# Mutational analysis of a minibinder against a HicA family toxin

The target was a HicA family toxin from a type II toxin-antitoxin system. Its binding site combined a helical face with neighboring strands and loops.

Target sequence: MSTSEFIEEVKKLGYKVRWSHKNVSKRKTKIQLFPSGKKQPIAWVFTNEMNSMRSLGVDNDLFELLVTYSLTPINQRGVT

Starting binder, 76 residues: SRRMTAREMIEVARRLKDAKAALVEESGVDPDAVLESDSYDYAAFLRLLQENPDISPEEALAREIRAFRRLLRRLQ

The two are predicted to dock like this:
Amino acid sequence: MSTSEFIEEVKKLGYKVRWSHKNVSKRKTKIQLFPSGKKQPIAWVFTNEMNSMRSLGVDNDLFELLVTYSLTPINQRGVT
Amino acid sequence: SRRMTAREMIEVARRLKDAKAALVEESGVDPDAVLESDSYDYAAFLRLLQENPDISPEEALAREIRAFRRLLRRLQ
């Protein structure tokens, strides 16, 4: 699953997406997911790390997308 | 023994998600406090499954659930 496909699928579920950087020296990119109308994220993933995901109380549809993306090899995620 | 597939890892991780949600509900701990404690970080668990494809899913789940129960008690 590419980064573009992941973002498209989570938006189809009604979530808002925000990009942020956590580690300036490595330019790590975090994708944060927000329920519609909420200011607090319920999940996030790193685009350039394997297995790097956090979630709280997400439904199974979103959770499967998070895990699927997190298990995707970095070189198969496409250009971020 | 064979390597766990990506589909199988998703199913095991979903079982962990459901168990953690039930435990948080049972404990009465504020979910936001749990999220900030890295207890909802799945990185170490997913890495465990990928690096040890022969591991019993039941054993991996039981270990993670025990660790999570200890965390919830500290947050209470």
């Amino acid at each position: 699953m590419s980064t573009s496909e992941f973002i498209e699928e989570v938006k189809k579920l009604g979530y808002k997406v925000r990009w942020s950087h956590k580690n300036v020296s490595k330019r790590k990119t975090k994708i944060q997911l927000f329920p519609s109308g909420k200011k607090q994220p319920i999940a996030w993933v790193f685009t350039n790390e394997m297995n790097s995901m956090r979630s709280l109380g997400v439904d199974n549809d979103l959770f499967e997308l998070l895990v699927t993306y997190s298990l995707t090899p970095i070189n198969q995620r496409g250009v971020t | 023994s064979r390597r766990m597939t990506a589909r199988e890892m998703i199913e095991v991780a979903r079982r962990l998600k459901d168990a953690k949600a039930a435990l948080v509900e049972e404990s009465g701990v504020d979910p936001d406090a749990v999220l900030e404690s890295d207890s909802y970080d799945y990185a170490a668990f997913l890495r465990l499954l990928q690096e040890n494809p022969d591991i019993s899913p039941e054993e991996a789940l039981a270990r993670e659930i025990r660790a999570f129960r200890r965390l919830l008690r500290r947050l209470q």

Binder helix 1 lay against target N60, F63, E64, V67 and L71. Helix 2, the following loop and helix 3 met target W44 and the stretch from N51 to L56. All structures and effects on binding reported here came from computation, not experiment.

## Round 1: R7E, K17F, D32Y

Binder R7 formed a salt bridge with target E64, K17 hydrogen-bonded to target N60 and the V58 backbone while resting on F63, and binder D32 grazed target Q40. According to the model, mutating them to E, F and Y likely diminished binding. No reliable pose emerged. Charge repulsion at position 7 and lost hydrogen bonds at 17 were both plausible causes.

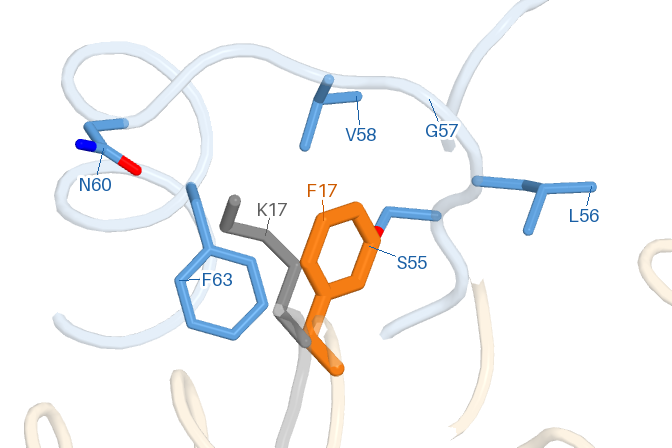
K17F near target L56, V58, N60 and F63, with the old side chain gray, the new one orange and target residues blue. Throughout, dashed lines are the polar contacts of just the one model drawn; the text goes by what most predictions agree on, which may be fewer bonds.

## Round 2: R14W, K17Y, Y40E

Binder R14 and K17 both contacted target N60 and F63, while binder Y40 lay against target S55 and L56. The triple variant was predicted to bind far worse. It could not be placed with confidence, but two aromatic rings may have crowded helix 1 against the target, or glutamate may have poorly replaced the loop tyrosine.

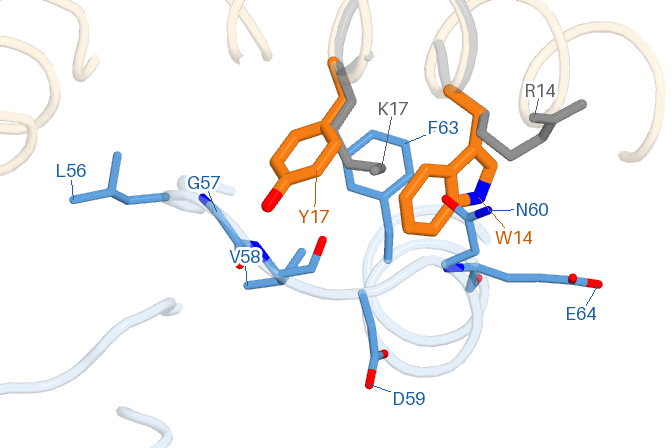
R14W and K17Y near target V58, N60, F63 and E64, with the variant laid onto the parent's pose.

## Round 3: A13F

A13F enlarged a helix 1 residue that touched target F63. In the model, the mutation likely disfavored complex formation. Although the resulting pose was uncertain, the loss suggested that a space suited to a methyl group could not hold a phenyl ring.

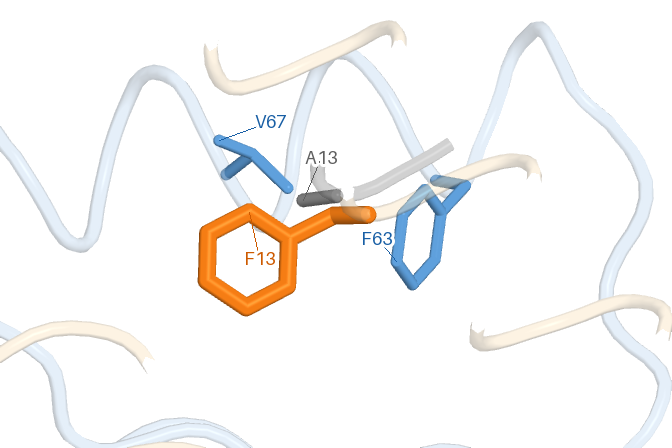
A13F beside target F63 and V67.

## Round 4: I10Q, D32N

Binder I10, in helix 1, rested against target E64 and V67, and D32, in helix 2, only brushed target Q40. Computed scoring placed I10Q with D32N about level with the parent, which was retained. Binder Q10 kept both contacts and hydrogen-bonded to target T68 and the E64 backbone, while binder N32 bonded to target Q40. The new bonds may only have repaid the cost of removing water from these polar groups.

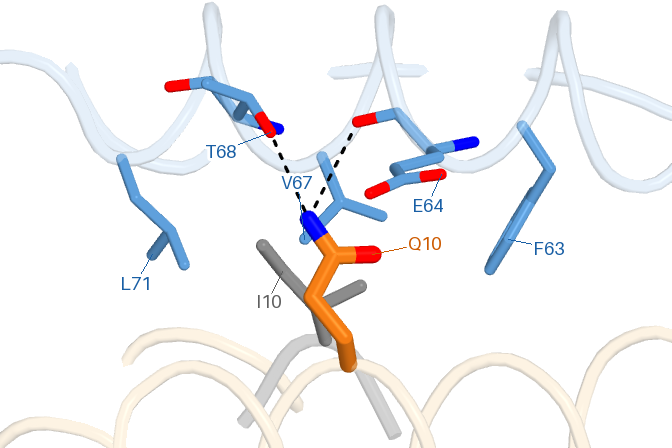
I10Q among target E64, V67 and T68.

## Round 5: K20A

K20A shortened a helix 1 lysine that had no persistent target contact. It yielded a binder predicted to be equivalent to the parent and was not kept. Alanine also made no lasting contact, so this side chain appeared dispensable despite some shifts around target R54 and L56.

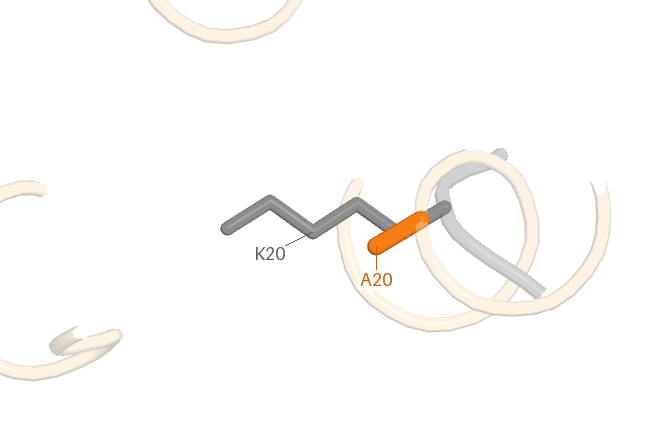
K20A, with no target residue close enough to be drawn.

## Round 6: A43S

Binder A43, early in helix 3, touched target N51 and shared a backbone hydrogen bond with it. In the A43S variant, predicted recognition of the target was intact but no better, so the parent stayed. Serine bonded to the backbone of target N51 and M53, while binder L35 lost contact with target W44. A small polar residue apparently suited this exposed backbone about as well as alanine.

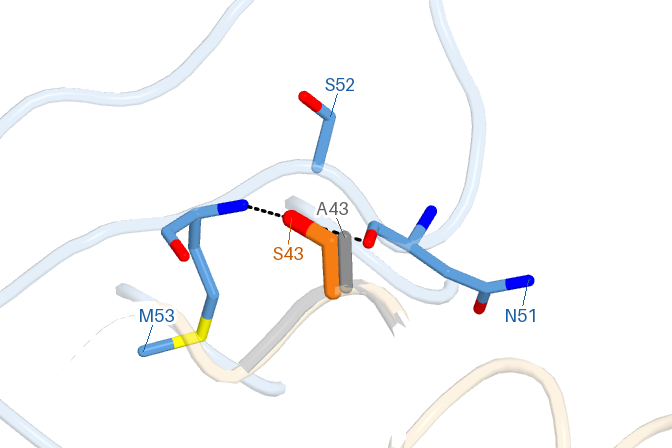
A43S beside target N51, S52 and M53.

## Round 7: D32K, D41R, Y42R

Binder D32 lay at the fringe near target Q40, and D41 formed a salt bridge with target R54. Binder Y42 contacted target M53 and F63 and bonded to the M53 backbone. The model indicated that the three mutations likely diminished binding greatly. No dependable pose was found. Added positive charge near target R54 and loss of the aromatic packing could each have contributed.

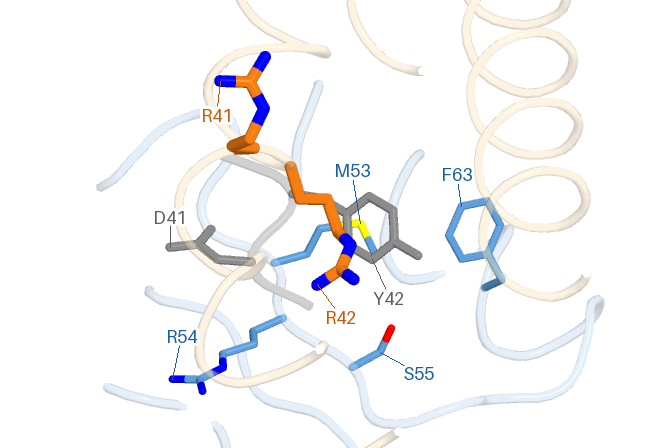
Y42R and D41R near target M53, R54, S55 and F63.

## Round 8: K17M, A43Q

These mutations replaced the lysine bonded to target V58 and N60 and the alanine against target N51. The variant was expected to bind worse, and its placement was unresolved. Methionine cannot reproduce lysine's side-chain hydrogen bonds, and glutamine needs more room than alanine, but the two effects were not separated.

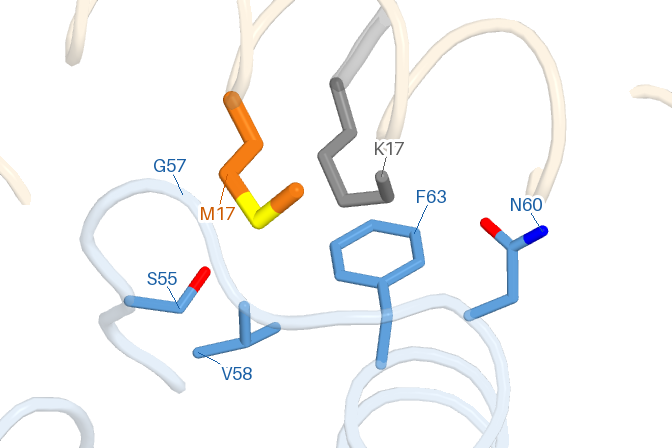
K17M near target V58, N60 and F63.

## Round 9: A13R

A13R put a long, charged side chain where alanine had met target F63. It was predicted to disfavor complex formation strongly, and it gave no trustworthy pose. Together with A13F, this implied that position 13 had little spare room, with burial of a charge perhaps adding to the penalty.

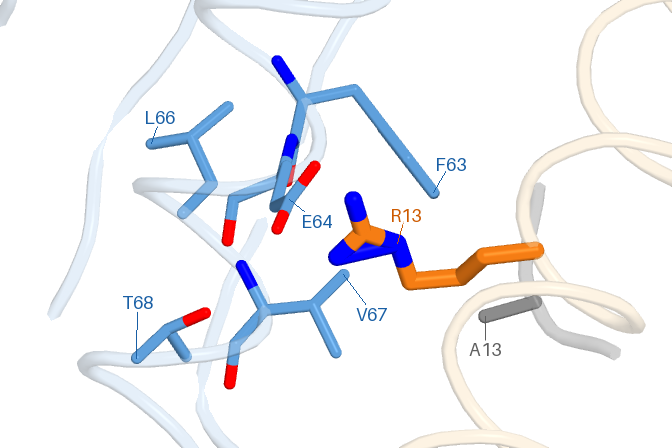
A13R near target F63, E64 and V67, with the variant laid onto the parent's pose.

## Round 10: R14S, K17P, A43P

Binder R14 and K17 covered target N60 and F63, and binder A43 paired with the backbone of target N51. Computed scoring put the triple variant far below the parent. Its contacts could not be assigned. Proline lacks a backbone amide hydrogen, so it may have disrupted helix 1 at position 17 or removed the backbone bond at 43.

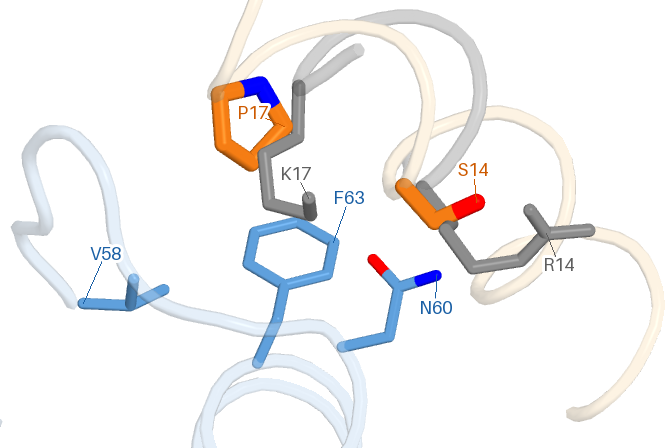
K17P and R14S near target V58, N60 and F63.

## Round 11: L35V, Y42W, L46M

Binder L35 lay against target W44 and L56, Y42 against target M53 and F63, and L46 against target N51 and M53. Together, the mutations yielded a binder predicted to be looser, with no well-defined pose. All three replacements were hydrophobic, which suggested that shape also mattered at one or more of these positions.

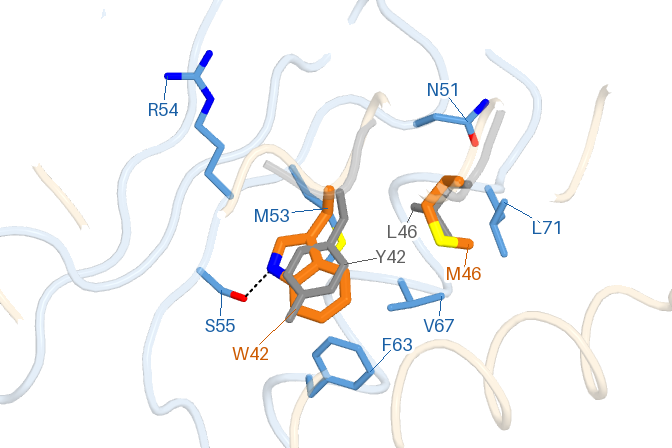
Y42W and L46M near target N51, M53, F63 and L71.

## Round 12: R3L, A21L, D38E

Binder R3 and A21 had no stable target contacts, whereas loop residue D38 formed a salt bridge with target R54. In this variant, predicted recognition was far better, and it became the parent.

Binder L21 reached from helix 1 to target G57, E38 exchanged the salt bridge for a backbone hydrogen bond to target R54, and L3 remained unengaged. Binder V24 gained contact with target L56, and L35 with target R54. Meanwhile, binder Y40 left target L56 and binder D41 lost its salt bridge. Broader nonpolar coverage of target L56 and G57 may have helped, although no mutation was tested alone.

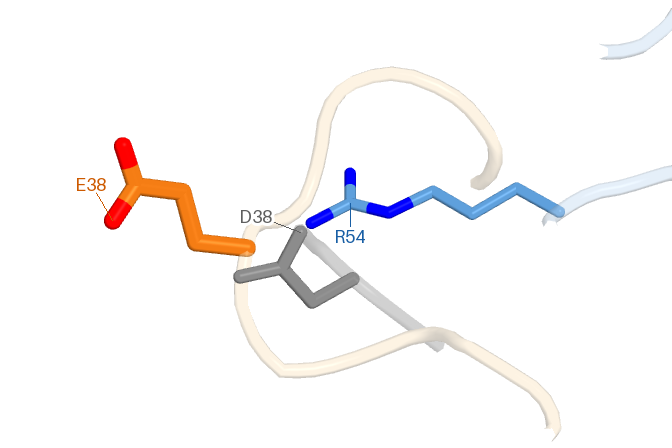
D38E beside target R54, with the old binder laid onto the new pose.

## Round 13: A44P

Binder A44, near the start of helix 3, made no sustained contact with the target. By the model's account, A44P likely enhanced binding, and it was carried forward. Proline made no sustained contact either, and binder D41 shifted its packing from target R54 to S52. The contacts did not clearly explain the gain. Proline often fits a helix's first turn and may have stiffened the adjacent binding segment.

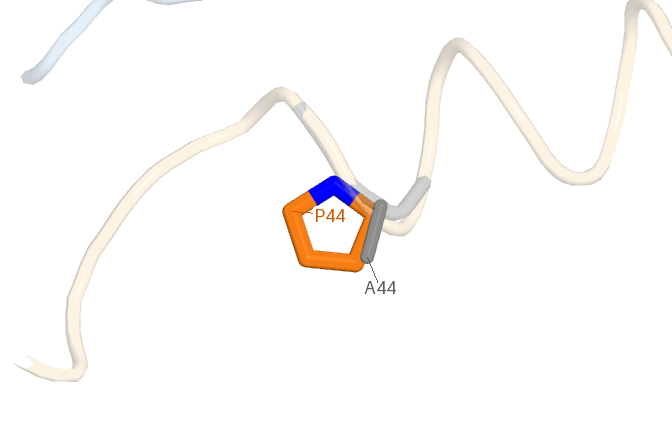
A44P, with no target residue near enough to be shown.

## Round 14: M9I, F68L

Binder M9, in helix 1, touched target L71, while F68, in helix 4, had no regular target partner. The double variant was predicted to bind better and became the parent. Binder I9 kept its contact, and L68 stayed off the interface. New packing joined binder A43, L46 and Q50 to target S52, M53 and L71, respectively. Either mutation might have helped seat helix 3.

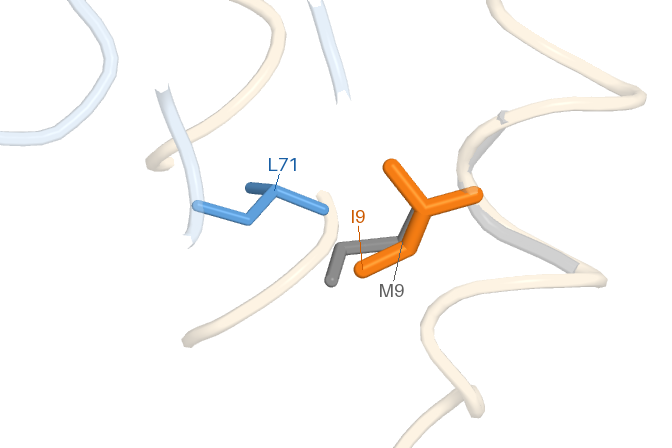
M9I beside target L71.

## Round 15: K17M, A43L, R47H

Binder K17 engaged target V58, N60 and F63, binder A43 met target N51 and S52, and R47 skimmed target N51. As modelled, the three mutations likely disfavored complex formation by a wide margin. Binder M17 retained only target F63, L43 kept its contacts and added target E49, and H47 remained marginal. Loss of both lysine hydrogen bonds was a plausible cause, consistent with round 8, but both rounds also enlarged position 43.

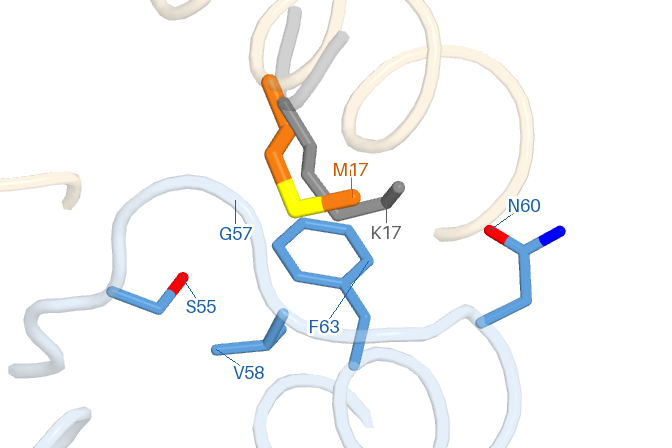
K17M near target G57, V58, N60 and F63.

## Round 16: L46S

Binder L46, in helix 3, spanned target N51, M53 and L71. Computed scoring placed L46S far below the parent. Serine hydrogen-bonded to target N51 but gave up the packing, and binder I9 also lost target L71. One polar bond apparently could not compensate for uncovering this hydrophobic patch.

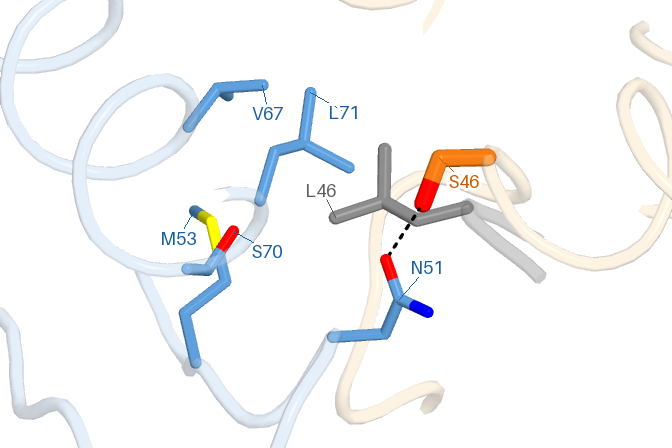
L46S among target N51, M53, V67 and L71.

## Round 17: R14K, E36G

Binder R14 lay across target N60 and F63, and E36, in helix 2, lightly touched target W44 and R54. The mutations yielded a binder expected to match the parent, which was retained. Binder K14 preserved the packing and added a salt bridge to target E64, while G36 stayed peripheral. Any gain may have been offset as binder E11 approached the like-charged target E64 and binder D41 lost the parent's salt bridge to target R54.

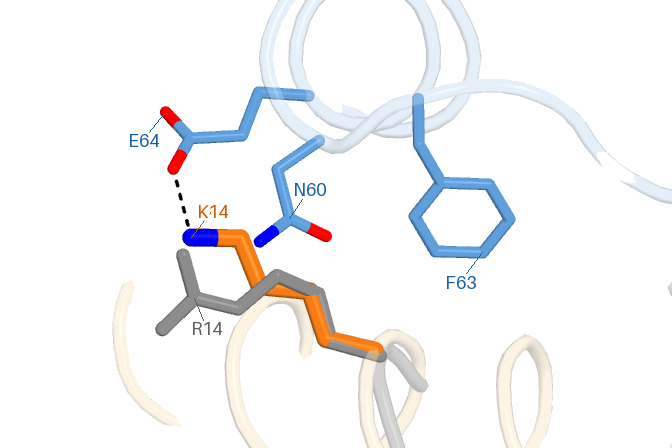
R14K beside target N60, F63 and E64.

## Round 18: L3R, R14L, E38D

Two mutations restored starting residues at binder L3, which lacked a steady partner, and E38, which now only grazed target R54. The third replaced the arginine over target N60 and F63. Predicted recognition was essentially unchanged, and the parent stayed.

Binder L14 contacted target N60, F63 and E64, and D38 regained its salt bridge. Position 14 therefore seemed to supply packing more than charge. The tolerated reversions also pointed indirectly to A21L as the main contributor in round 12.

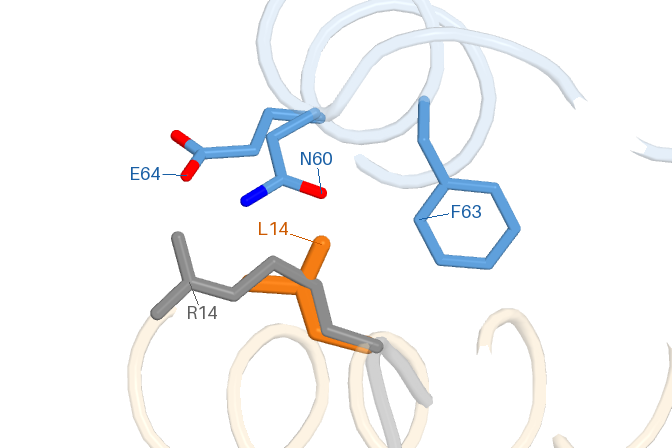
R14L beside target N60, F63 and E64.

## Final design

The best design came from round 14 and carried R3L, M9I, A21L, D38E, A44P and F68L. It had a confidently modelled interface and was predicted to bind far better than the start.

Final sequence: SRLMTAREIIEVARRLKDAKLALVEESGVDPDAVLESESYDYAPFLRLLQENPDISPEEALAREIRALRRLLRRLQ

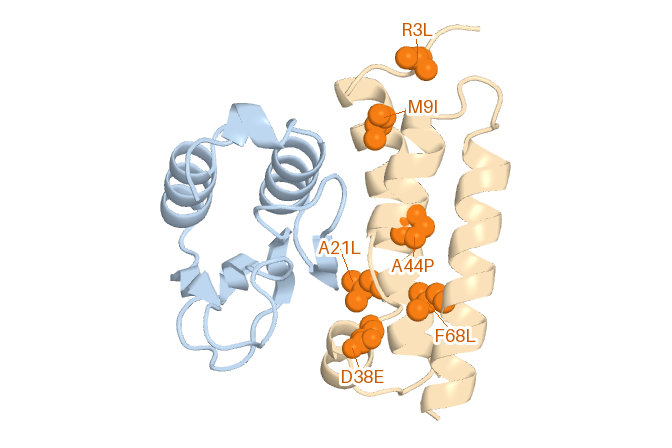
The final complex, with the target pale blue, the binder pale orange and side chains that differ from the start as orange spheres.

## What the target wants from a binder

The predictions favored close nonpolar packing on two target patches. Over target M53, F63, V67 and L71, the binder fared best with a small A13 and a hydrophobic L46, accompanied by I9, I10 and aromatic Y42. Over target W44, L56 and G57, it used the aliphatic residues L21, V24 and L35.

Polar contacts bordered these patches. The favored design kept binder K17 bonded to target V58 and N60, and paired binder residues 40 to 43 with target N51 to S55, possibly steadied by proline at 44. Glutamine at binder position 10, lysine or leucine at 14, alanine at 20 and serine at 43 were tolerated, but extra polar bonds brought no clear gain.

The predictions argued most directly against bulk at position 13 and a small polar residue at 46. Replacing K17, enlarging A43 beyond serine, introducing arginine at 41 and 42, and reshaping L35, Y42 and L46 together also appeared best avoided, although that evidence came only from combined mutations.